# Reading a nanobody interface with a carbon-monoxide dehydrogenase subunit

The starting design is a nanobody, a single antibody domain with three binding loops, CDR1, CDR2 and CDR3. It has no dependable predicted position on its target, the small subunit of a bacterial carbon-monoxide dehydrogenase. Every structure and outcome here comes from computer prediction, with nothing measured at the bench.

Target sequence: MLLNCSINGIKRTLLIEPHEYLTETLRKAGFTSVKRGCDTGVCGLCTVLANGKPILSCSTLSIRCEGKFIETIEAYGEKAEKFSKFMGEEGADQCGFCSPGFTLTVIGMLKELENPTDNEILHYLNGTLCRCTGYASQLRAIKKFMESEKNNENRF

Starting nanobody: EVQLLESGGGLVQPGGSLRLSCAASGRVLYINSMAWFRQAPGKERELVSEIYSGGRTKYADSVKGRFTISRDNSKNTLYLQMNSLKPEDTAVYYCNAYNRWYSPPLDYWGQGTLVTVSS

Folding the sequences together gives this model.
């Protein structure tokens, strides 16, 4: 069957199996940054953005993405690399969640909230990701990233 | 591809009002913010006002309290309500659509609409 969607700004028509999950569809299309990391859906390695919101591609049927706007880490290039560097500096990548999925969640959050407070960041993360660490080191990395992006944010 | 078409410019007396519109079409979901810029003859283009996808707005100091930026997402249309117009507001006004998160940033411009404020 055919899936019509947009991936990283490019309209695509993809041949899919009826029961195919989005992770497989994206990997077949060459977006190998999207990975299946656990059986429970809590690891975040399969996370992508759908219409600007983080979703788990490993538990989303590809056909449910008809007409949707999908983003993977490849769209964000050097921003993603910069954030990953801060995650490493803060030791926030120890549990394997320095994945493209967590990076996409943070970017999606910063696009939506624009200069969030610490409490807003934590609230967003608790509402969208597992709580396997408590976020202390991740919060430090996020705040470093926000500070480093400060001049790029303001065009005045 | 995002296409931007401005309208609403014209000649107005000092103290008057105009409302500019910018119709956006194409892949508009890729846009993180929209803005109005203006360029007066012999001057550099300057940012007038910006609205983000979350609804937050910013204004140049010279227009605060007089101009209001707004967006109708159902029509993909950006507006600039300009009140208490002054001769210094005379410029070509440009609509801009922007996404700073992409590498490289997405940056789209309209053709501009002329606003003339004179007696």
């Amino acid at each position: 069957m055919l899936l019509n969607c947009s991936i990283n700004g490019i309209k695509r028509t993809l041949l899919i199996e009826p029961h195919e999950y989005l992770t497989e569809t994206l990997r077949k299309a060459g977006f190998t940054s999207v990975k299946r990391g656990c059986d429970t859906g809590v690891c975040g390695l399969c996370t992508v953005l759908a219409n600007g919101k983080p979703i788990l591609s490993c538990s989303t049927l590809s056909i449910r993405c008809e007409g949707k706007f999908i983003e993977t880490i490849e769209a964000y290039g050097e921003k993603a690399e910069k954030f990953s560097k801060f995650m490493g500096e803060e030791g926030a990548d120890q549990c394997g969640f320095c994945s493209p999925g967590f990076t996409l969640t943070v970017i999606g959050m910063l696009k939506e909230l624009e200069n969030p407070t610490d409490n807003e960041i934590l609230h967003y993360l608790n509402g969208t990701l597992c709580r396997c660490t408590g976020y202390a080191s991740q919060l430090r990395a996020i705040k470093k990233f926000m500070e480093s992006e400060k001049n790029n944010e303001n065009r005045f | 591809e995002v296409q931007l078409l401005e309208s609403g410019g014209g000649l107005v007396q000092p103290g008057g009002s105009l409302r500019l519109s910018c119709a956006a079409s194409g892949r508009v979901l890729y846009i993180n913010s929209m803005a109005w810029f203006r360029q007066a003859p012999g001057k550099e283009r300057e940012l007038v006002s910006e609205i983000y996808s979350g609804g937050r707005t910013k204004y140049a100091d010279s227009v605060k309290g007089r101009f209001t930026i707004s967006r109708d997402n159902s029509k993909n249309t950006l507006y600039l309500q300009m009140n208490s117009l002054k001769p210094e507001d005379t410029a070509v006004y440009y609509c801009n659509a922007y996404n700073r998160w992409y590498s490289p940033p997405l940056d789209y411009w309209g053709q501009g609409t002329l606003v003339t404020v004179s007696s």

Residues are numbered consecutively along each chain, without an antibody numbering scheme. All replacements are in the nanobody, and each mutant is compared with its parent, the best design up to that point.

## Around the three loops

Is N32S/W101R a good idea or a bad one for binding? A bad one, as predicted binding drops. CDR1 gets a smaller polar residue, and CDR3 trades a broad aromatic ring for a positive charge. Neither parent nor mutant settles convincingly on the target, so contacts cannot tell us why.

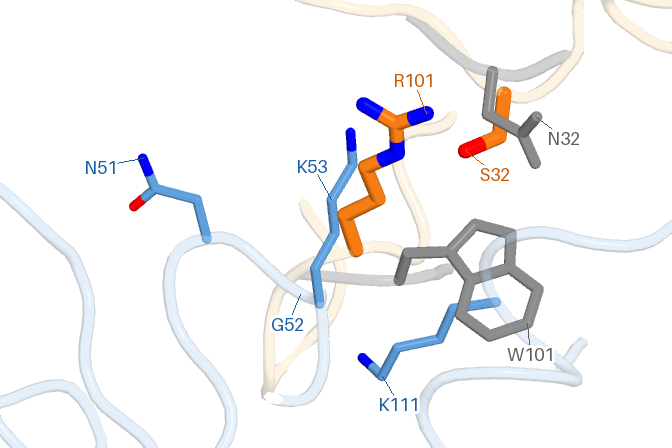
N32S/W101R near target N51, G52, K53 and K111, with the old binder laid onto the new pose, old side chains gray, new ones orange and target residues blue. In every panel, a dashed line is a polar contact in that particular model; the text goes by what most predictions agree on, which may be fewer bonds.

Does Y52S/R56S/S103P/P105R cost us anything? Yes, some predicted binding is lost. Two large CDR2 side chains shrink to serine, while CDR3 has its proline shifted and gains an arginine. The placement stays uncertain, and no one replacement can be blamed.

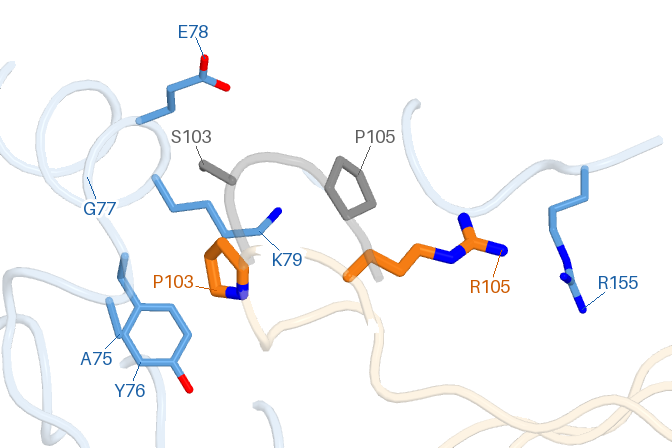
S103P and P105R beside target A75 to K79 and R155.

What verdict describes the predicted effect of P105R alone? Decline. Removing proline may loosen CDR3, but there is no reliable interface against which to check that idea.

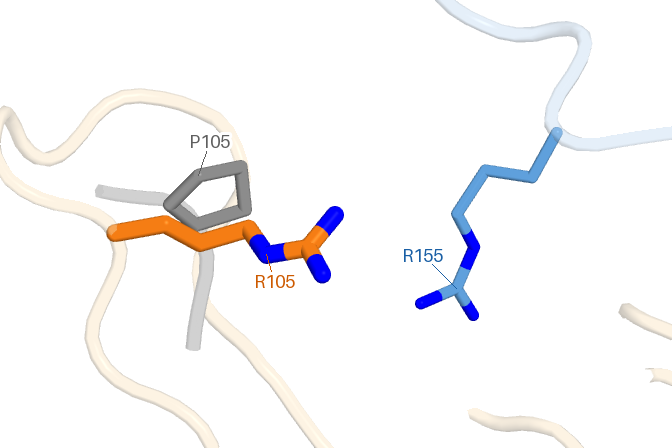
P105R with target R155.

Could S33M weaken the interaction? Yes, the prediction suggests it does. A small hydroxyl side chain in CDR1 becomes long and greasy, and the nanobody still finds no definite seat.

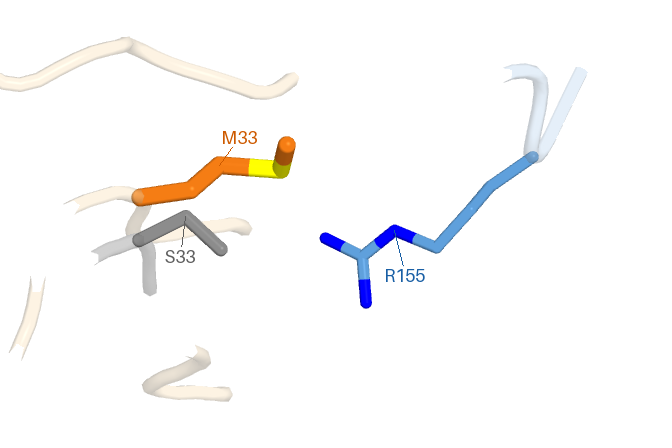
S33M with target R155.

Would E50F outcompete the parent for the target? No, it is expected to lose. An aromatic ring takes the place of a CDR2 acid, with no trustworthy contacts to explain the difference.

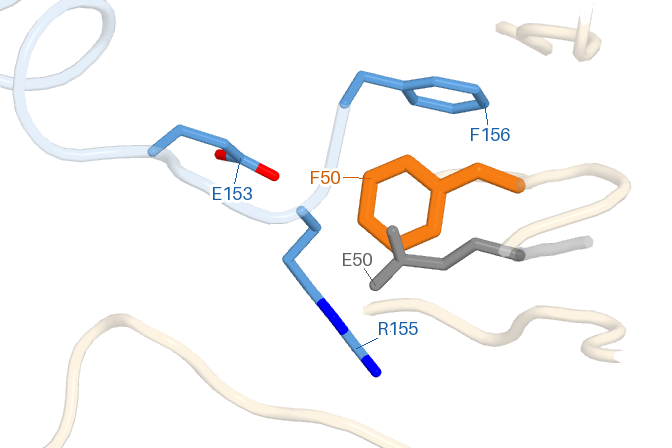
E50F among target E153, R155 and F156.

Is W101D a good move or a bad one? Bad, since computed binding falls and the pose remains unresolved. Both mutants that put a charge at this CDR3 position have lost, which hints that the tryptophan is useful whatever the sign of the charge.

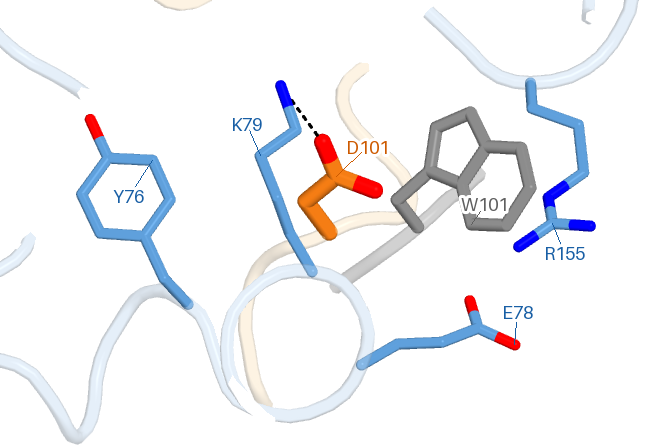
W101D near target Y76, E78, K79 and R155, with the old binder laid onto the new pose.

## CDR1 and its partner loops

Do we pay for Y30L/Y52D in binding? Yes, according to the prediction. CDR1 and CDR2 each give up an aromatic ring, and the docking remains too doubtful to interpret. The starting design is still the parent.

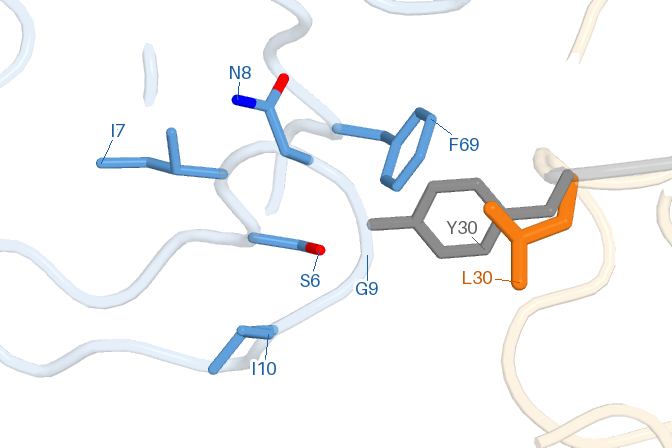
Y30L near target S6 to I10 and F69.

What is the predicted consequence of R27G/V28D/Y30F/R100N? Improvement. The nanobody now takes up a well-defined position. Its D28 hydrogen-bonds to target S6, pairs backbone to backbone with target G9 and rests against target F69. Its F30 lies on target N51, G52 and F69, while its G27 only grazes target G9 and K11. In CDR3, N100 hydrogen-bonds with target N152.

Short polar side chains plausibly suit these hydrogen-bonding partners, and a phenyl ring suits the surface around target F69. The replacements arrive together, so they share the credit, and this mutant becomes the parent.

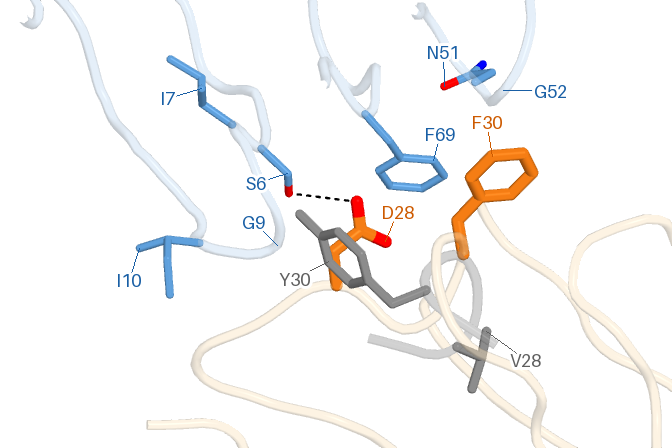
V28D and Y30F against target S6, G9, N51, G52 and F69.

Might M34L/Y98H weaken the interaction? Unlikely, as it is predicted to strengthen it. Position 34 makes no lasting target contact with either side chain, and the histidine at 98 leans on target R155 just as the tyrosine did. The new contacts appear elsewhere, where nanobody S103 meets target G77 and hydrogen-bonds to its backbone. The effect may therefore be indirect, through how CDR3 sits. Both replacements are carried forward.

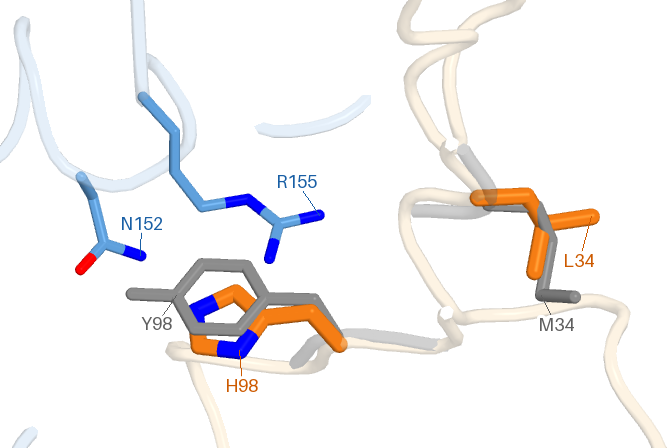
M34L/Y98H with target N152 and R155.

## CDR2, CDR3 and the target's glutamates

Would R56L beat the parent to the target? No, it is predicted to lose. The CDR2 arginine packs against target E114 and forms a salt bridge with it, whereas leucine is shorter, uncharged and scarcely reaches it. Nanobody S103 also loses its bond to the target G77 backbone. Because this replacement stands alone, it is good evidence that arginine suits this acidic spot.

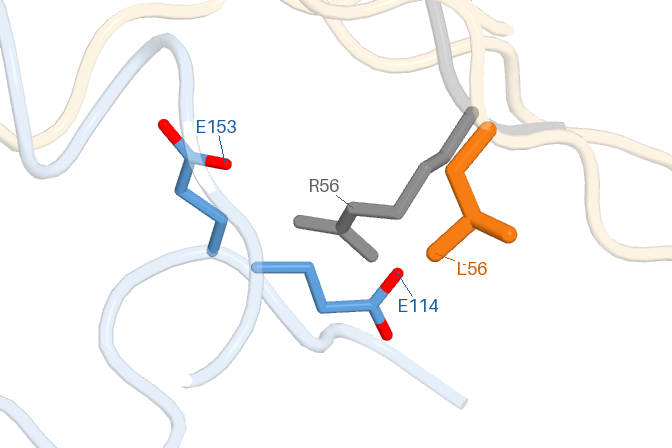
R56L beside target E114 and E153.

Is Y52H/R56G/Y102W/S103D good or bad for binding? Bad, with predicted affinity going down. Histidine at 52 keeps contact with target E153, but glycine at 56 abandons the salt bridge to target E114. Tryptophan at 102 retains the tyrosine's hydrogen bond to target E71 and spreads onto target G9 and F69. Aspartate at 103 loses the bond to the target G77 backbone and brings a negative charge close to target E78.

Nanobody D28 does gain a salt bridge to target K11, among other new contacts. The lost charge pair and the new repulsion probably outweigh these gains, and the parent stays.

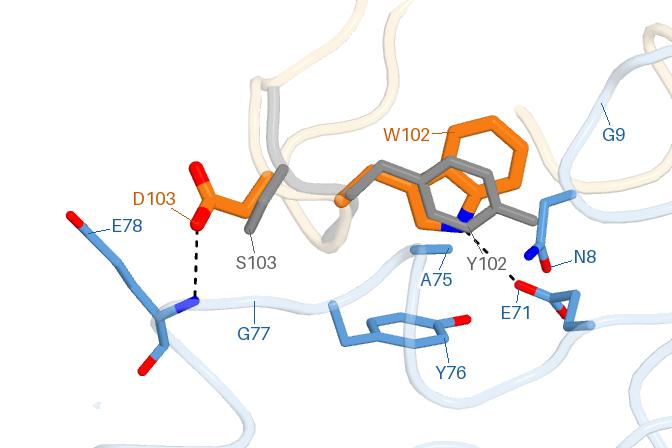
Y102W and S103D among target N8, E71, A75, Y76, G77 and E78.

Does G26Q/S53Y/N100H carry a cost? Yes, modelled binding weakens. Position 26 stays clear of the target. Tyrosine at 53 gives up the serine's hydrogen bond to target E153 and reaches target G52 and K111 instead. Histidine at 100 touches target N152 and E153 but lacks the asparagine's hydrogen bonds. Nanobody K58 gains a salt bridge to target E114, while S103 loses its bond to target G77. The larger rings seem a poor exchange for well-placed polar groups.

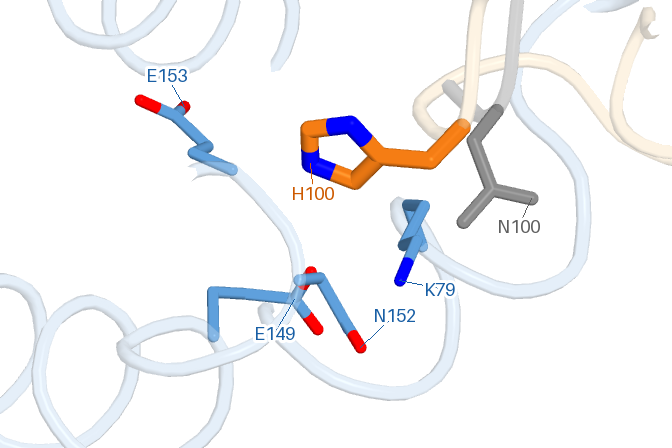
N100H near target K79, E149, N152 and E153.

## The surfaces around target F69 and R155

Which verdict fits the predicted effect of I31P? Improvement. In CDR1, isoleucine lies against the charged target E71, whereas proline lies against the aromatic target F69. Proline rings often pack well on aromatic rings, and they also restrict the backbone. Either property could explain the gain, and P31 joins the parent.

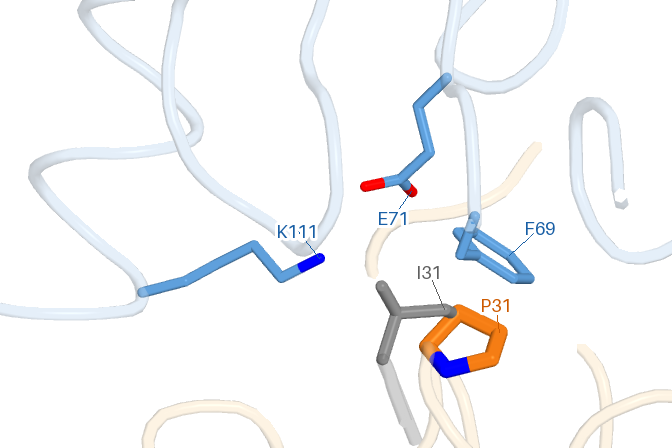
I31P with target F69, E71 and K111.

Could G27R/Y52S/H98Y loosen the nanobody's hold? Probably not, as the computed interaction is stronger. Two of these replacements restore starting residues. Arginine at 27 rests on target G9, which glycine only brushed, and tyrosine at 98 keeps the contact with target R155. Serine at 52 still touches target E153. Nearby, nanobody E50 gains a hydrogen bond to the target R155 backbone, although nanobody S33 and N100 each give up a hydrogen bond.

This mutant becomes the parent. Positions 27 and 98 have now changed in both directions within winning mutants, so membership of a winning set does not prove that a replacement helps.

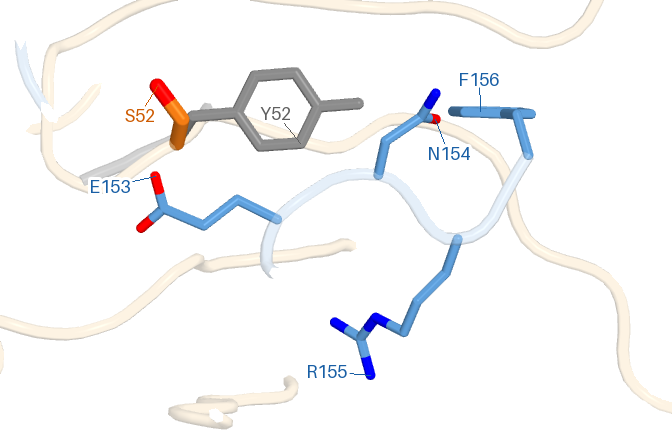
Y52S beside target E153, N154, R155 and F156.

## The CDR3 aromatics and CDR1

Would D28R/S53N/W101S/Y102F outcompete the parent? No, it is expected to lose by a wide margin, and it has no credible pose. In the parent, D28 hydrogen-bonds to target S6 and S53 to target E153. Nanobody W101 nestles among target Y76, I107, L110, K111 and F145, and Y102 hydrogen-bonds to target E71. Serine cannot fill the tryptophan's largely hydrophobic site, and phenylalanine lacks the tyrosine's hydroxyl. With a charge reversed at 28 as well, several causes are possible.

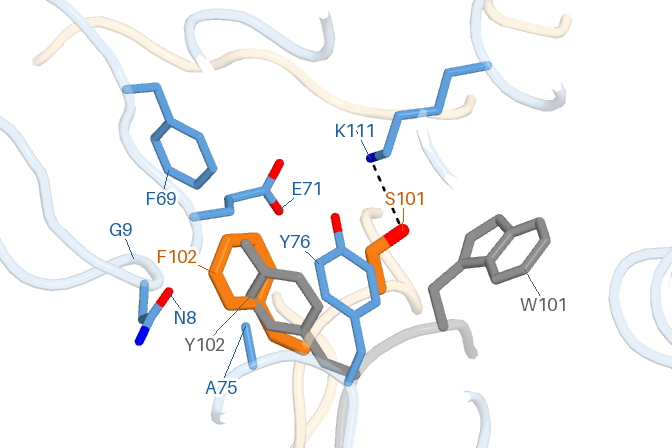
W101S and Y102F near target N8, F69, E71, A75, Y76 and K111.

Is Y102R/S103Q a good idea or a bad one? A very bad one, as predicted binding drops sharply. Tyrosine at 102 covers target N8, E71, A75 and Y76, while arginine makes only a glancing contact with A75. Glutamine at 103 touches target E78 but loses the serine's hydrogen bonds to the backbone of target A75, G77 and E78. Nanobody D28 also loses its pairing with target G9, despite gaining a salt bridge to target K11. Long, flexible side chains appear ill suited to this close-fitting stretch.

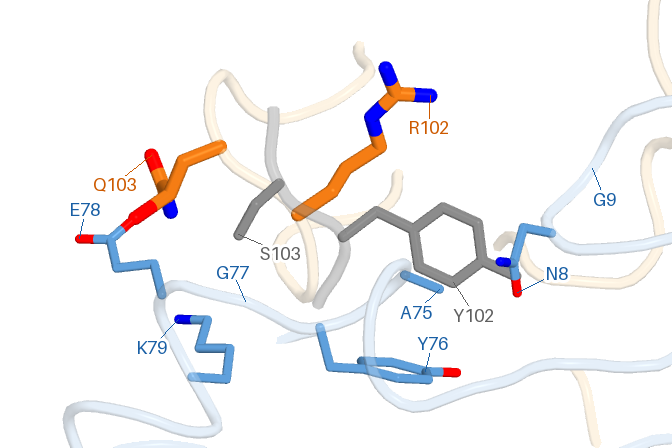
Y102R/S103Q along target N8, G9 and A75 to K79.

Does D28I/F30Y/Y98L sacrifice any binding? Yes, a great deal in the prediction, and the placement becomes uncertain. Isoleucine at 28 has no polar group to offer target S6. Tyrosine at 30 adds a hydroxyl to the ring that lay on target N51, G52 and F69, and leucine at 98 removes the ring beside target R155. The CDR1 pair resembles the starting valine and tyrosine, which also lacked a clear pose, but the three effects cannot be separated.

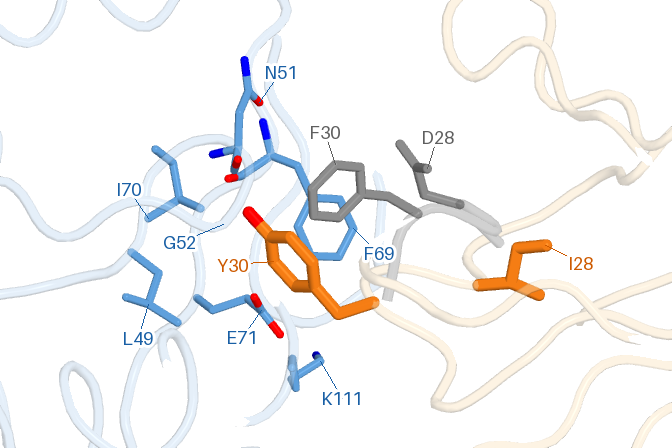
D28I and F30Y near target N51, G52, F69 and E71, with the mutant laid onto the parent's pose.

What verdict sums up the prediction for R27Y/N96W/Y98E? Collapse. Computed binding is far weaker, and no convincing pose remains. In the parent, R27 touches target G9, while N96 hydrogen-bonds to target R155 and Y98 packs against it. Tryptophan at 96 may crowd that arginine, and glutamate at 98 offers an opposite charge but no flat ring. Without a pose, these remain guesses.

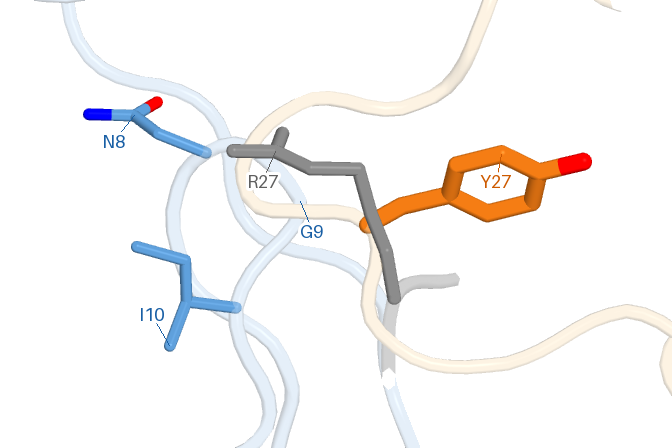
R27Y near target N8, G9 and I10, with the mutant laid onto the parent's pose.

## What the target wants

The best design is the parent produced by G27R/Y52S/H98Y. It differs from the start by V28D/Y30F/I31P/M34L/Y52S/R100N, has a confidently modelled interface and is predicted to bind far better.

Final nanobody: EVQLLESGGGLVQPGGSLRLSCAASGRDLFPNSLAWFRQAPGKERELVSEISSGGRTKYADSVKGRFTISRDNSKNTLYLQMNSLKPEDTAVYYCNAYNNWYSPPLDYWGQGTLVTVSS

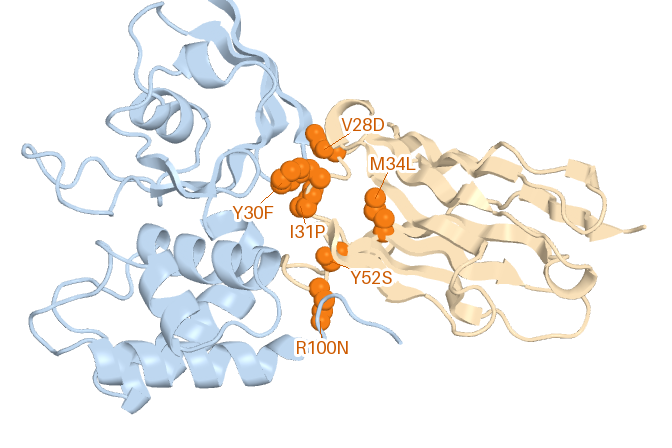
The final complex, with the target pale blue, the nanobody pale orange and the side chains that differ from the start as orange spheres.

In CDR1, the predictions favor a short hydrogen-bonding residue at 28 for target S6, with phenylalanine at 30 and proline at 31 against target F69. In CDR2, they favor a small polar residue at 53 for target E153 and arginine at 56 for target E114.

In CDR3, they favor asparagine at 100 for target N152, a large aromatic at 101 for the hydrophobic site, tyrosine at 102 for target E71 and Y76, and serine at 103 for the nearby target backbone. Target R155 is held by the nanobody's acidic E50, polar N96 and aromatic Y98, supported by framework F37 and L47.

Only the preferences at 31 and 56 rest on single replacements in a well-placed parent, so the others are more tentative. The predictions argue against removing the charge at 56, giving up the rings at 98, 101 or 102, putting an acid beside target E78, and crowding the small polar positions with bulky side chains.